The target is holo-acyl carrier protein synthase from Malacoplasma penetrans.

Target sequence: MNYKMEKTINKPNFNIGIDVTKIDYFVNKSDKFIKRLLTDNEYNQYLKIDNNLKPRFLASRWALKEATFKAINEFHKIFFINIEFIKNDNNSYTCTTFKNVKVSISYDGNQVFATAIYLN

Starting nanobody, numbered sequentially along the chain: QVQLVESGGRLVQTGGSLRLSCAASGDTDDFSEMGWFRQAPGKEREFVAAIAYVMGYAYYADSVAGRFTISRDNAKNTVALQMNSLKPEDTAIYYCAAEGSRSGTSGKIYWGQGTQVTVSS

Structure prediction before any mutation:
């Protein structure tokens, strides 16, 4: 019997999301606004940031959450705001909500650029 | 005590329109988002649409984008889902959901009892 076995290679399932957000939009936001944007763990980090960097902190978390949600949209059971990120000592970011999401962020002037890749 | 009560689910024909409403009562001041999820027979519950109170930002699952519109009533504590161009694939129990901003690493999610939407061929 000459059965030729062809190995079917499943391609990785991945999606990409991107977001661009202005830092100045997050200047002078109320505590209620901030608590509605951030998870409790993110809020605890926010409280430790120098005041002059707080708008950029908020903009980065918004951009990361939006980029990540765009990357994983069709498979999700959670609200957008609940996607959580921690900043590592090497200035990279880890998504604590989804282990198979990788993100990167960049700044240019008043803008935050966030990218997210979902790999499954 | 938070209660979410959905209304408006019914049988409609393919191509038709339907408006769902969700009223929230109780201690709702902490909400950061409200939205809609749905569960079709034999499938897991999936996200449909939500509005984040921050920035008034509405967002949608790809499968309903352009057909469904979520809005938050000016009377507050009420969200509506306008569903247009309905397809048989939209048949599901639709759940209203809300998330509080003061939860730990994941927000506490409050769920309604659901309202049945059935789209006939």
């Amino acid at each position: 019997m000459n059965y030729k076995m062809e190995k079917t290679i499943n391609k990785p399932n991945f999606n990409i999301g991107i977001d661009v957000t202005k830092i100045d939009y997050f200047v002078n936001k109320s505590d209620k606004f901030i608590k509605r944007l951030l998870t409790d763990n993110e809020y605890n980090q926010y409280l430790k940031i120098d005041n002059n960097l707080k708008p950029r902190f908020l903009a980065s978390r918004w951009a990361l959450k939006e980029a990540t949600f765009k990357a994983i949209n069709e498979f999700h059971k959670i609200f957008f705001i609940n996607i959580e990120f921690i900043k590592n000592d090497n200035n990279s970011y880890t998504c604590t909500t989804f282990k198979n999401v990788k993100v990167s962020i960049s700044y240019d002037g008043n803008q935050v650029f966030a990218t997210a890749i979902y790999l499954n | 005590q938070v209660q979410l009560v959905e209304s408006g689910g019914r049988l409609v024909q393919t191509g038709g329109s339907l408006r769902l409403s969700c009223a929230a009562s109780g201690d709702t001041d902490d909400f950061s988002e409200m939205g809609w999820f749905r569960q079709a027979p034999g499938k897991e519950r999936e996200f449909v649409a939500a509005i984040a109170y921050v920035m008034g930002y509405a967002y949608y699952a790809d499968s309903v984008a352009g057909r469904f519109t979520i809005s938050r009533d000016n009377a507050k504590n009420t969200v509506a889902l306008q569903m247009n161009s309905l397809k048989p694939e939209d048949t599901a129990i639709y759940y209203c959901a809300a998330e509080g901003s003061r939860s730990g690493t994941s927000g506490k999610i409050y769920w309604g009892q659901g309202t049945q939407v059935t789209v006939s061929s």

Nothing here rests on measurement; every structure and every effect on binding is predicted.

Against the target, the nanobody's Y53Q variant is predicted to perform worse than the starting design. In CDR2, Y53 rests against target R36, whereas the glutamine variant cannot be placed reliably on the target. An aromatic ring may suit the flat end of an arginine better than a flexible amide does. Tyrosine stays.

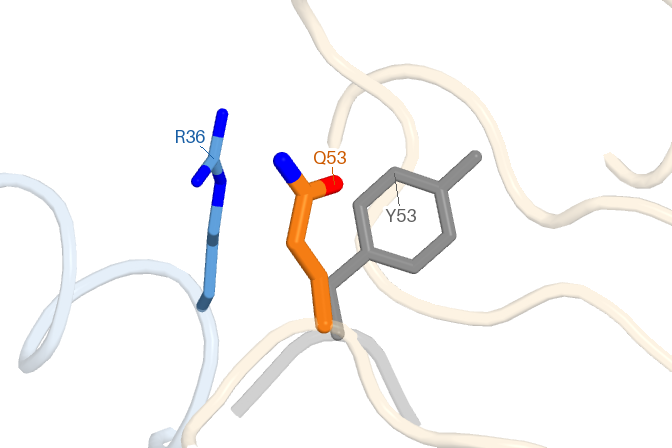
Y53Q beside target R36, with the old side chain gray, the new one orange and target residues blue. Dashes in these pictures mark polar contacts in a single prediction; some don't hold up in repeat predictions, and the text doesn't count them.

Judged against the starting design, E99L in CDR3 confers improved predicted binding. The glutamate touches target F79 and hydrogen-bonds to N82. Leucine gives up that bond but touches both residues and adds I81, while binder I109 also reaches F79. This largely nonpolar patch probably prefers a hydrocarbon to a partly buried charge. E99L is carried forward.

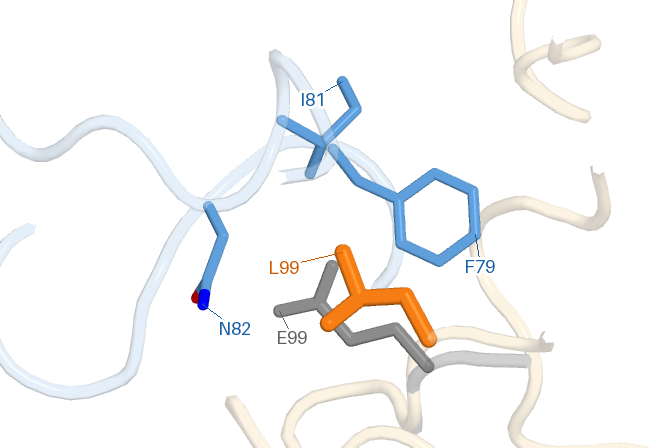
E99L with target F79, I81 and N82.

For S101Q in CDR3, the prediction is probably no real difference in affinity from the best design so far. Serine touches target R36; glutamine also reaches I81 and L38, hydrogen-bonding to the L38 backbone. Binder D29 and D62 each lose a hydrogen bond, which may offset the gains. Serine is kept.

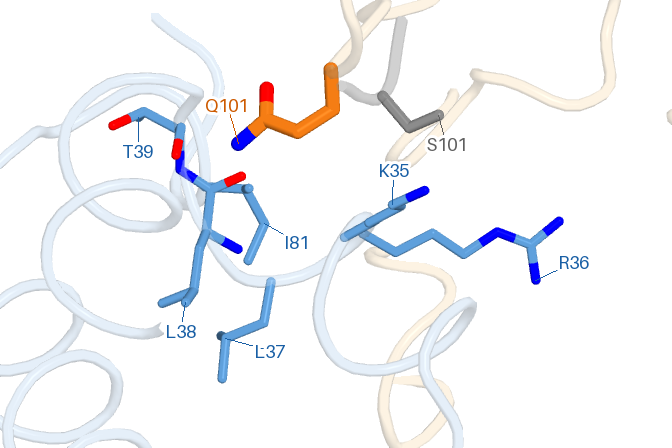
S101Q with target K35 through T39 and I81.

The Y59A variant is predicted to perform far worse than the best design so far. In CDR2, Y59 lies against target F69 and F80 and hydrogen-bonds to the F80 backbone. Alanine has neither ring nor hydroxyl, and the variant finds no dependable binding position. The tyrosine appears to be an anchor and is retained.

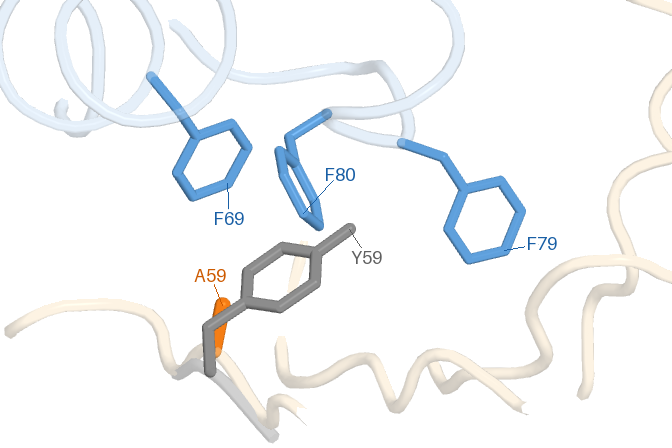
Y59A laid onto the earlier design's pose, with target F69, F79 and F80.

Judged against the best design so far, F31L/A52L confers improved predicted binding. In CDR1, residue 31 keeps its backbone hydrogen bond to target R36. In CDR2, A52 touches target F80, whereas leucine meets W62 and I81, and binder V54 leaves W62. Better filling of this hydrophobic space is plausible, but neither mutation is tested alone. Both are carried forward.

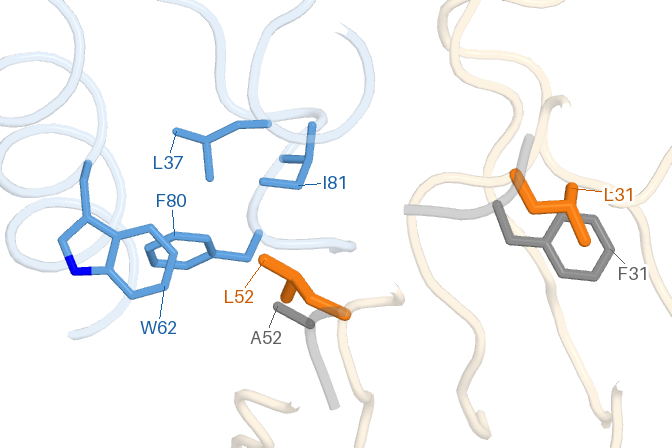
F31L/A52L with target L37, W62, F80 and I81.

S101H probably brings a loss in predicted affinity relative to the best design so far. Serine now only grazes target K35, R36 and D40. Histidine grazes D40 alone, and binder S106 loses its contact with that residue. The rigid ring may fit this loop less easily than serine or flexible glutamine, and it is not adopted.

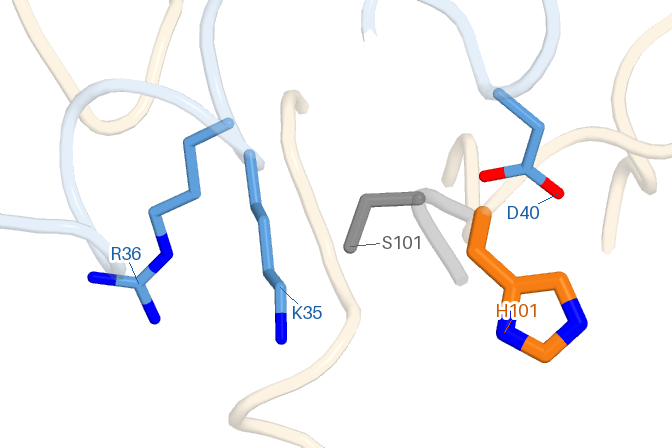
S101H with target K35, R36 and D40.

Against the target, M55G in CDR2 is predicted to perform far worse than the best design so far. Methionine nestles against target F33 and W62, while glycine merely brushes Y25. Removing the side chain probably leaves an aromatic pocket empty and may loosen the loop. Methionine stays.

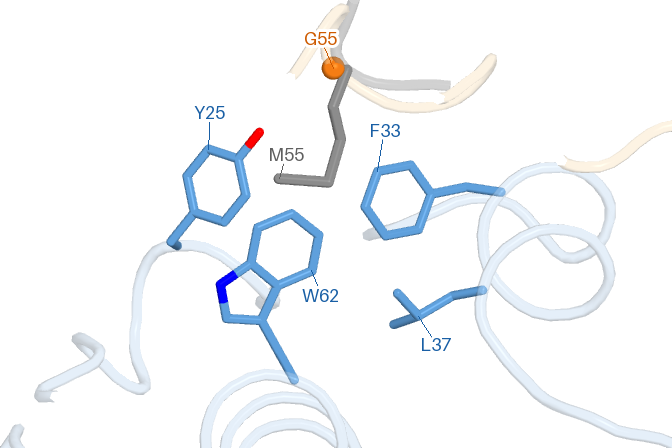
M55G with target Y25, F33, L37 and W62.

Compared with the best design so far, A97L/S101A in CDR3 confers diminished predicted binding. Residue 97 touches target F79 either way, and A101 keeps only a faint contact with K35. Despite gains elsewhere, binder E33 and A50 lose F79, and L52 loses I81. Crowding around F79 is possible, though the two mutations cannot be separated. Neither is kept.

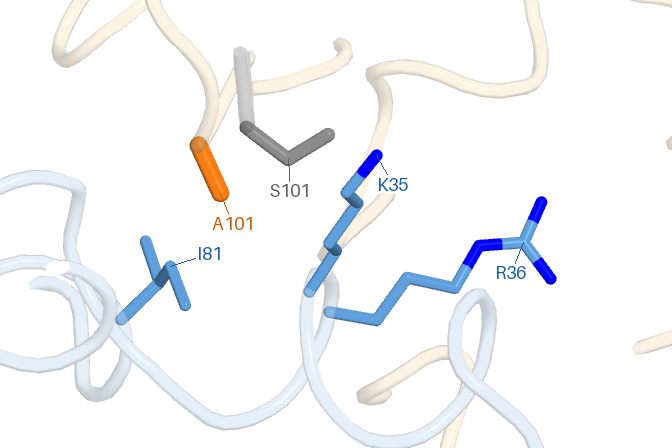
S101A with target K35, R36 and I81.

For S32E in CDR1, the prediction is probably a large loss in affinity against the best design so far. Both side chains touch target R36, but glutamate forms no salt bridge with it. New polar contacts appear elsewhere, while binder Y53 loses R36 and E33 loses its hydrogen bond to the target's F80 backbone. The larger, charged residue may disturb its neighbors, so serine remains.

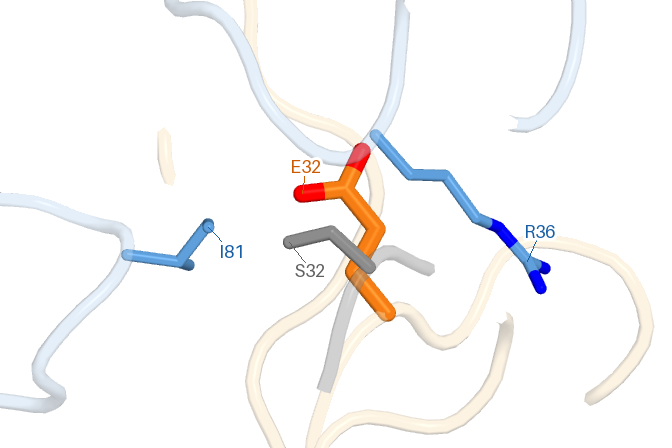
S32E with target R36 and I81.

The Y57F variant, in CDR2, is predicted to perform better than the best design so far. Tyrosine touches target W62 and hydrogen-bonds to E66. Phenylalanine forfeits the bond but contacts W62, F69 and F80, and binder V54 and M55 both gain target L37. Without its hydroxyl, the ring seems to settle more fully into the aromatic cluster. Y57F is carried forward.

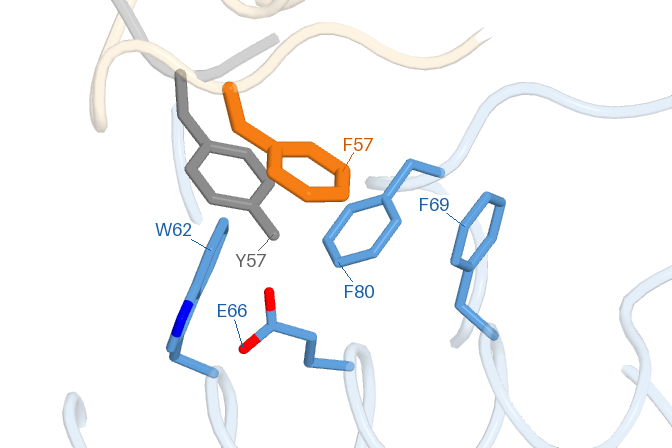
Y57F with target W62, E66, F69 and F80.

Judged against the best design so far, S101K/S106A in CDR3 confers greatly diminished predicted binding. S101, now hydrogen-bonded to the backbone of target K35, gives way to a lysine bonded to the L38 backbone. S106 touches target D40 and bonds to its backbone, whereas alanine makes no lasting contact. Binder V54 and M55 also lose L37. Either mutation could be responsible, and both are dropped.

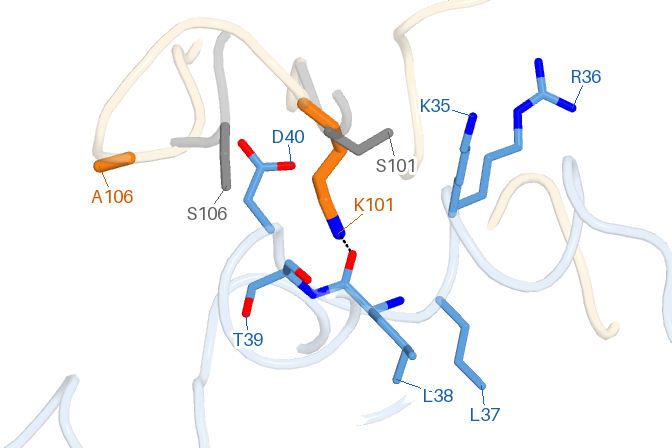
S101K/S106A with target K35 through D40.

I109V in CDR3 probably makes no real difference to predicted affinity relative to the best design so far. Both branched hydrocarbons lean on target F79, suggesting that isoleucine's extra carbon contributes little. Isoleucine stays.

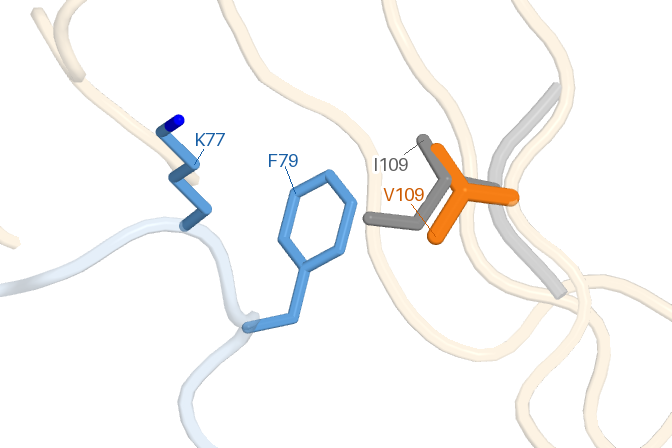
I109V with target K77 and F79.

Against the target, A98L in CDR3 is predicted to perform worse than the best design so far. Alanine skims target F79, but leucine makes no persistent target contact. The nanobody shifts, and its E33 and A50 lose F79. The added bulk probably disturbs the fit without filling any interface space, and alanine is retained.

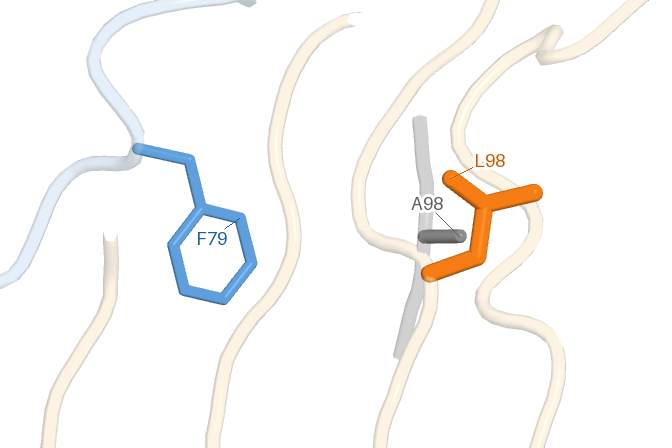
A98L with target F79.

Compared with the best design so far, L99W confers essentially no change in predicted binding. Leucine touches target F79, I81 and N82, whereas tryptophan touches only F79; binder E33 exchanges its side-chain packing against F79 and F80 for I81. Together with E99L, this suggests that nonpolar character matters more here than size. Leucine is kept.

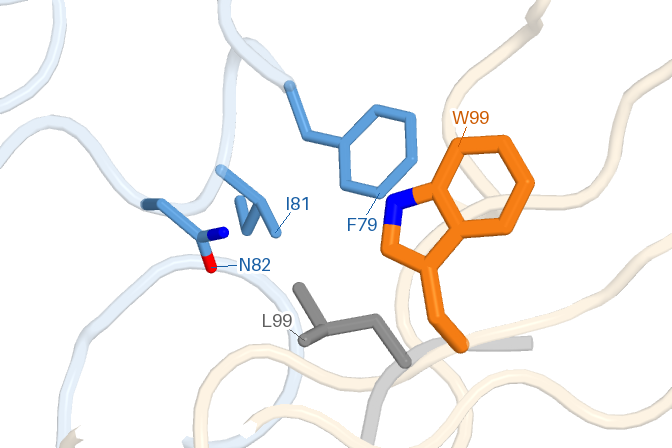
L99W with target F79, I81 and N82.

For A50P/Y53Q in CDR2, the prediction is probably a large loss in affinity against the best design so far. Proline preserves alanine's contact with target F79, but Q53 only skims R36, which tyrosine lay against. Binder V54 and M55 lose L37, and F57 loses F69. Y53Q was unfavorable alone earlier; proline may add backbone strain, but its share is unknown. Neither is adopted.

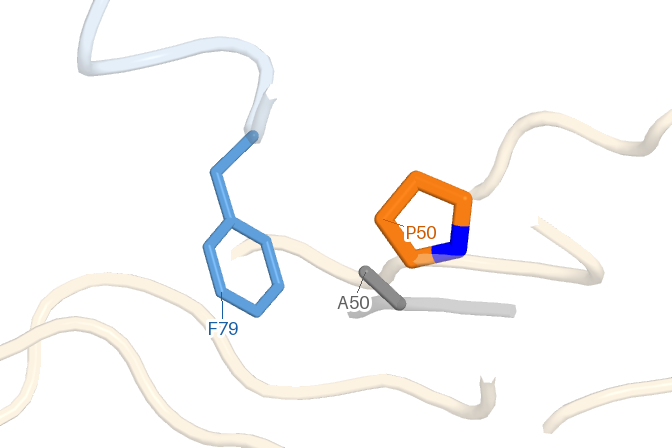
A50P with target F79.

The V54T/I109V variant is predicted to perform far worse than the best design so far. Residue 109 still touches target F79. In CDR2, V54 contacts target F33, R36 and L37, whereas threonine loses L37, as does binder M55. Since I109V alone changes little, V54T is the likelier cause: it keeps valine's shape but puts a hydroxyl in largely nonpolar surroundings. Both mutations are dropped.

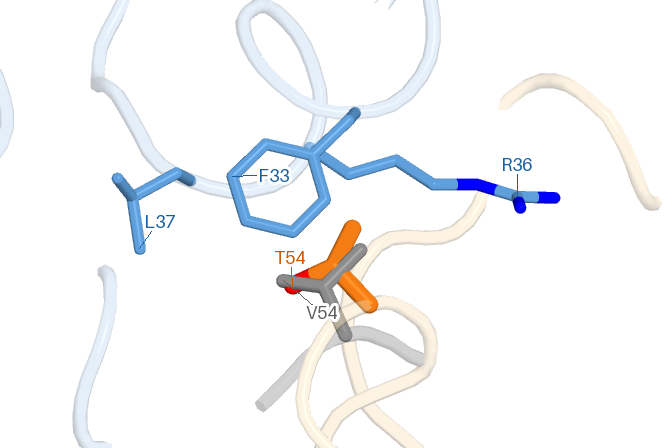
V54T with target F33, R36 and L37.

Judged against the best design so far, L52I/S103K confers greatly diminished predicted binding. Isoleucine keeps leucine's contacts with target W62, F80 and I81. In CDR3, the backbone hydrogen bond from S103 to target D40 disappears, and lysine hardly reaches D40 despite its opposite charge. Binder T28 and Y53 also lose R36. The contacts do not settle which mutation is responsible, and neither is kept.

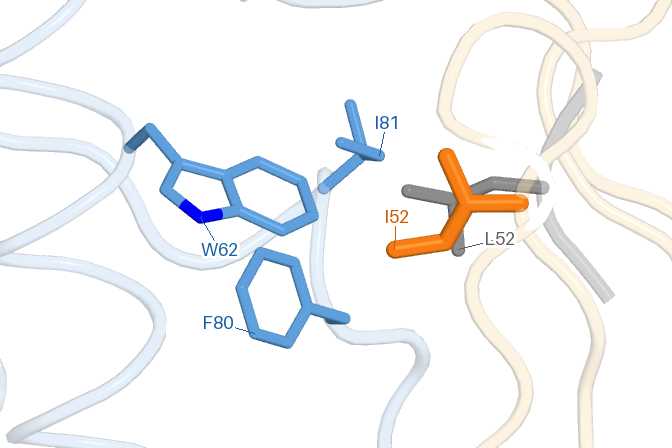
L52I with target W62, F80 and I81.

The best design overall carries F31L/A52L/Y57F/E99L and is predicted to bind far better than the starting nanobody.

Final sequence: QVQLVESGGRLVQTGGSLRLSCAASGDTDDLSEMGWFRQAPGKEREFVAAILYVMGFAYYADSVAGRFTISRDNAKNTVALQMNSLKPEDTAIYYCAALGSRSGTSGKIYWGQGTQVTVSS

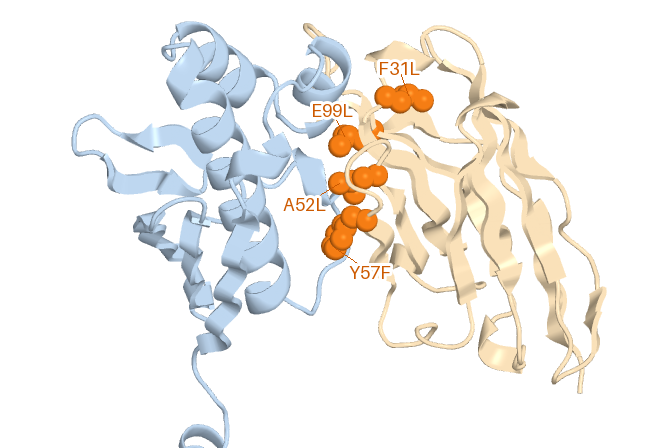
The final complex, with the target pale blue, the binder pale orange and side chains that differ from the start as orange spheres.

The predictions favor a binder that covers two neighboring hydrophobic areas. Around target F33, L37, W62, F69 and F80, they favor nonpolar CDR2 side chains: L52, V54, M55 and F57, together with Y59, which supplies both a ring and a hydrogen bond to the target backbone. Around target F79 and I81, they favor a nonpolar residue at binder position 99, where leucine suffices, and a branched hydrocarbon at 109, with alanine retained at 50, 97 and 98.

At the polar edge, the predictions favor binder Y53 and a small S32 against target R36, and the serines at 101, 103 and 106 near target K35 and D40, although glutamine was tolerated at 101. They argue against stripping the side chains from binder positions 55 and 59, adding bulk at 98, making 54 polar, or introducing a charge merely because an opposite one lies nearby. In the nonpolar areas, giving up a hydrogen bond for fuller hydrophobic contact, as at binder positions 57 and 99, is predicted to be a good trade.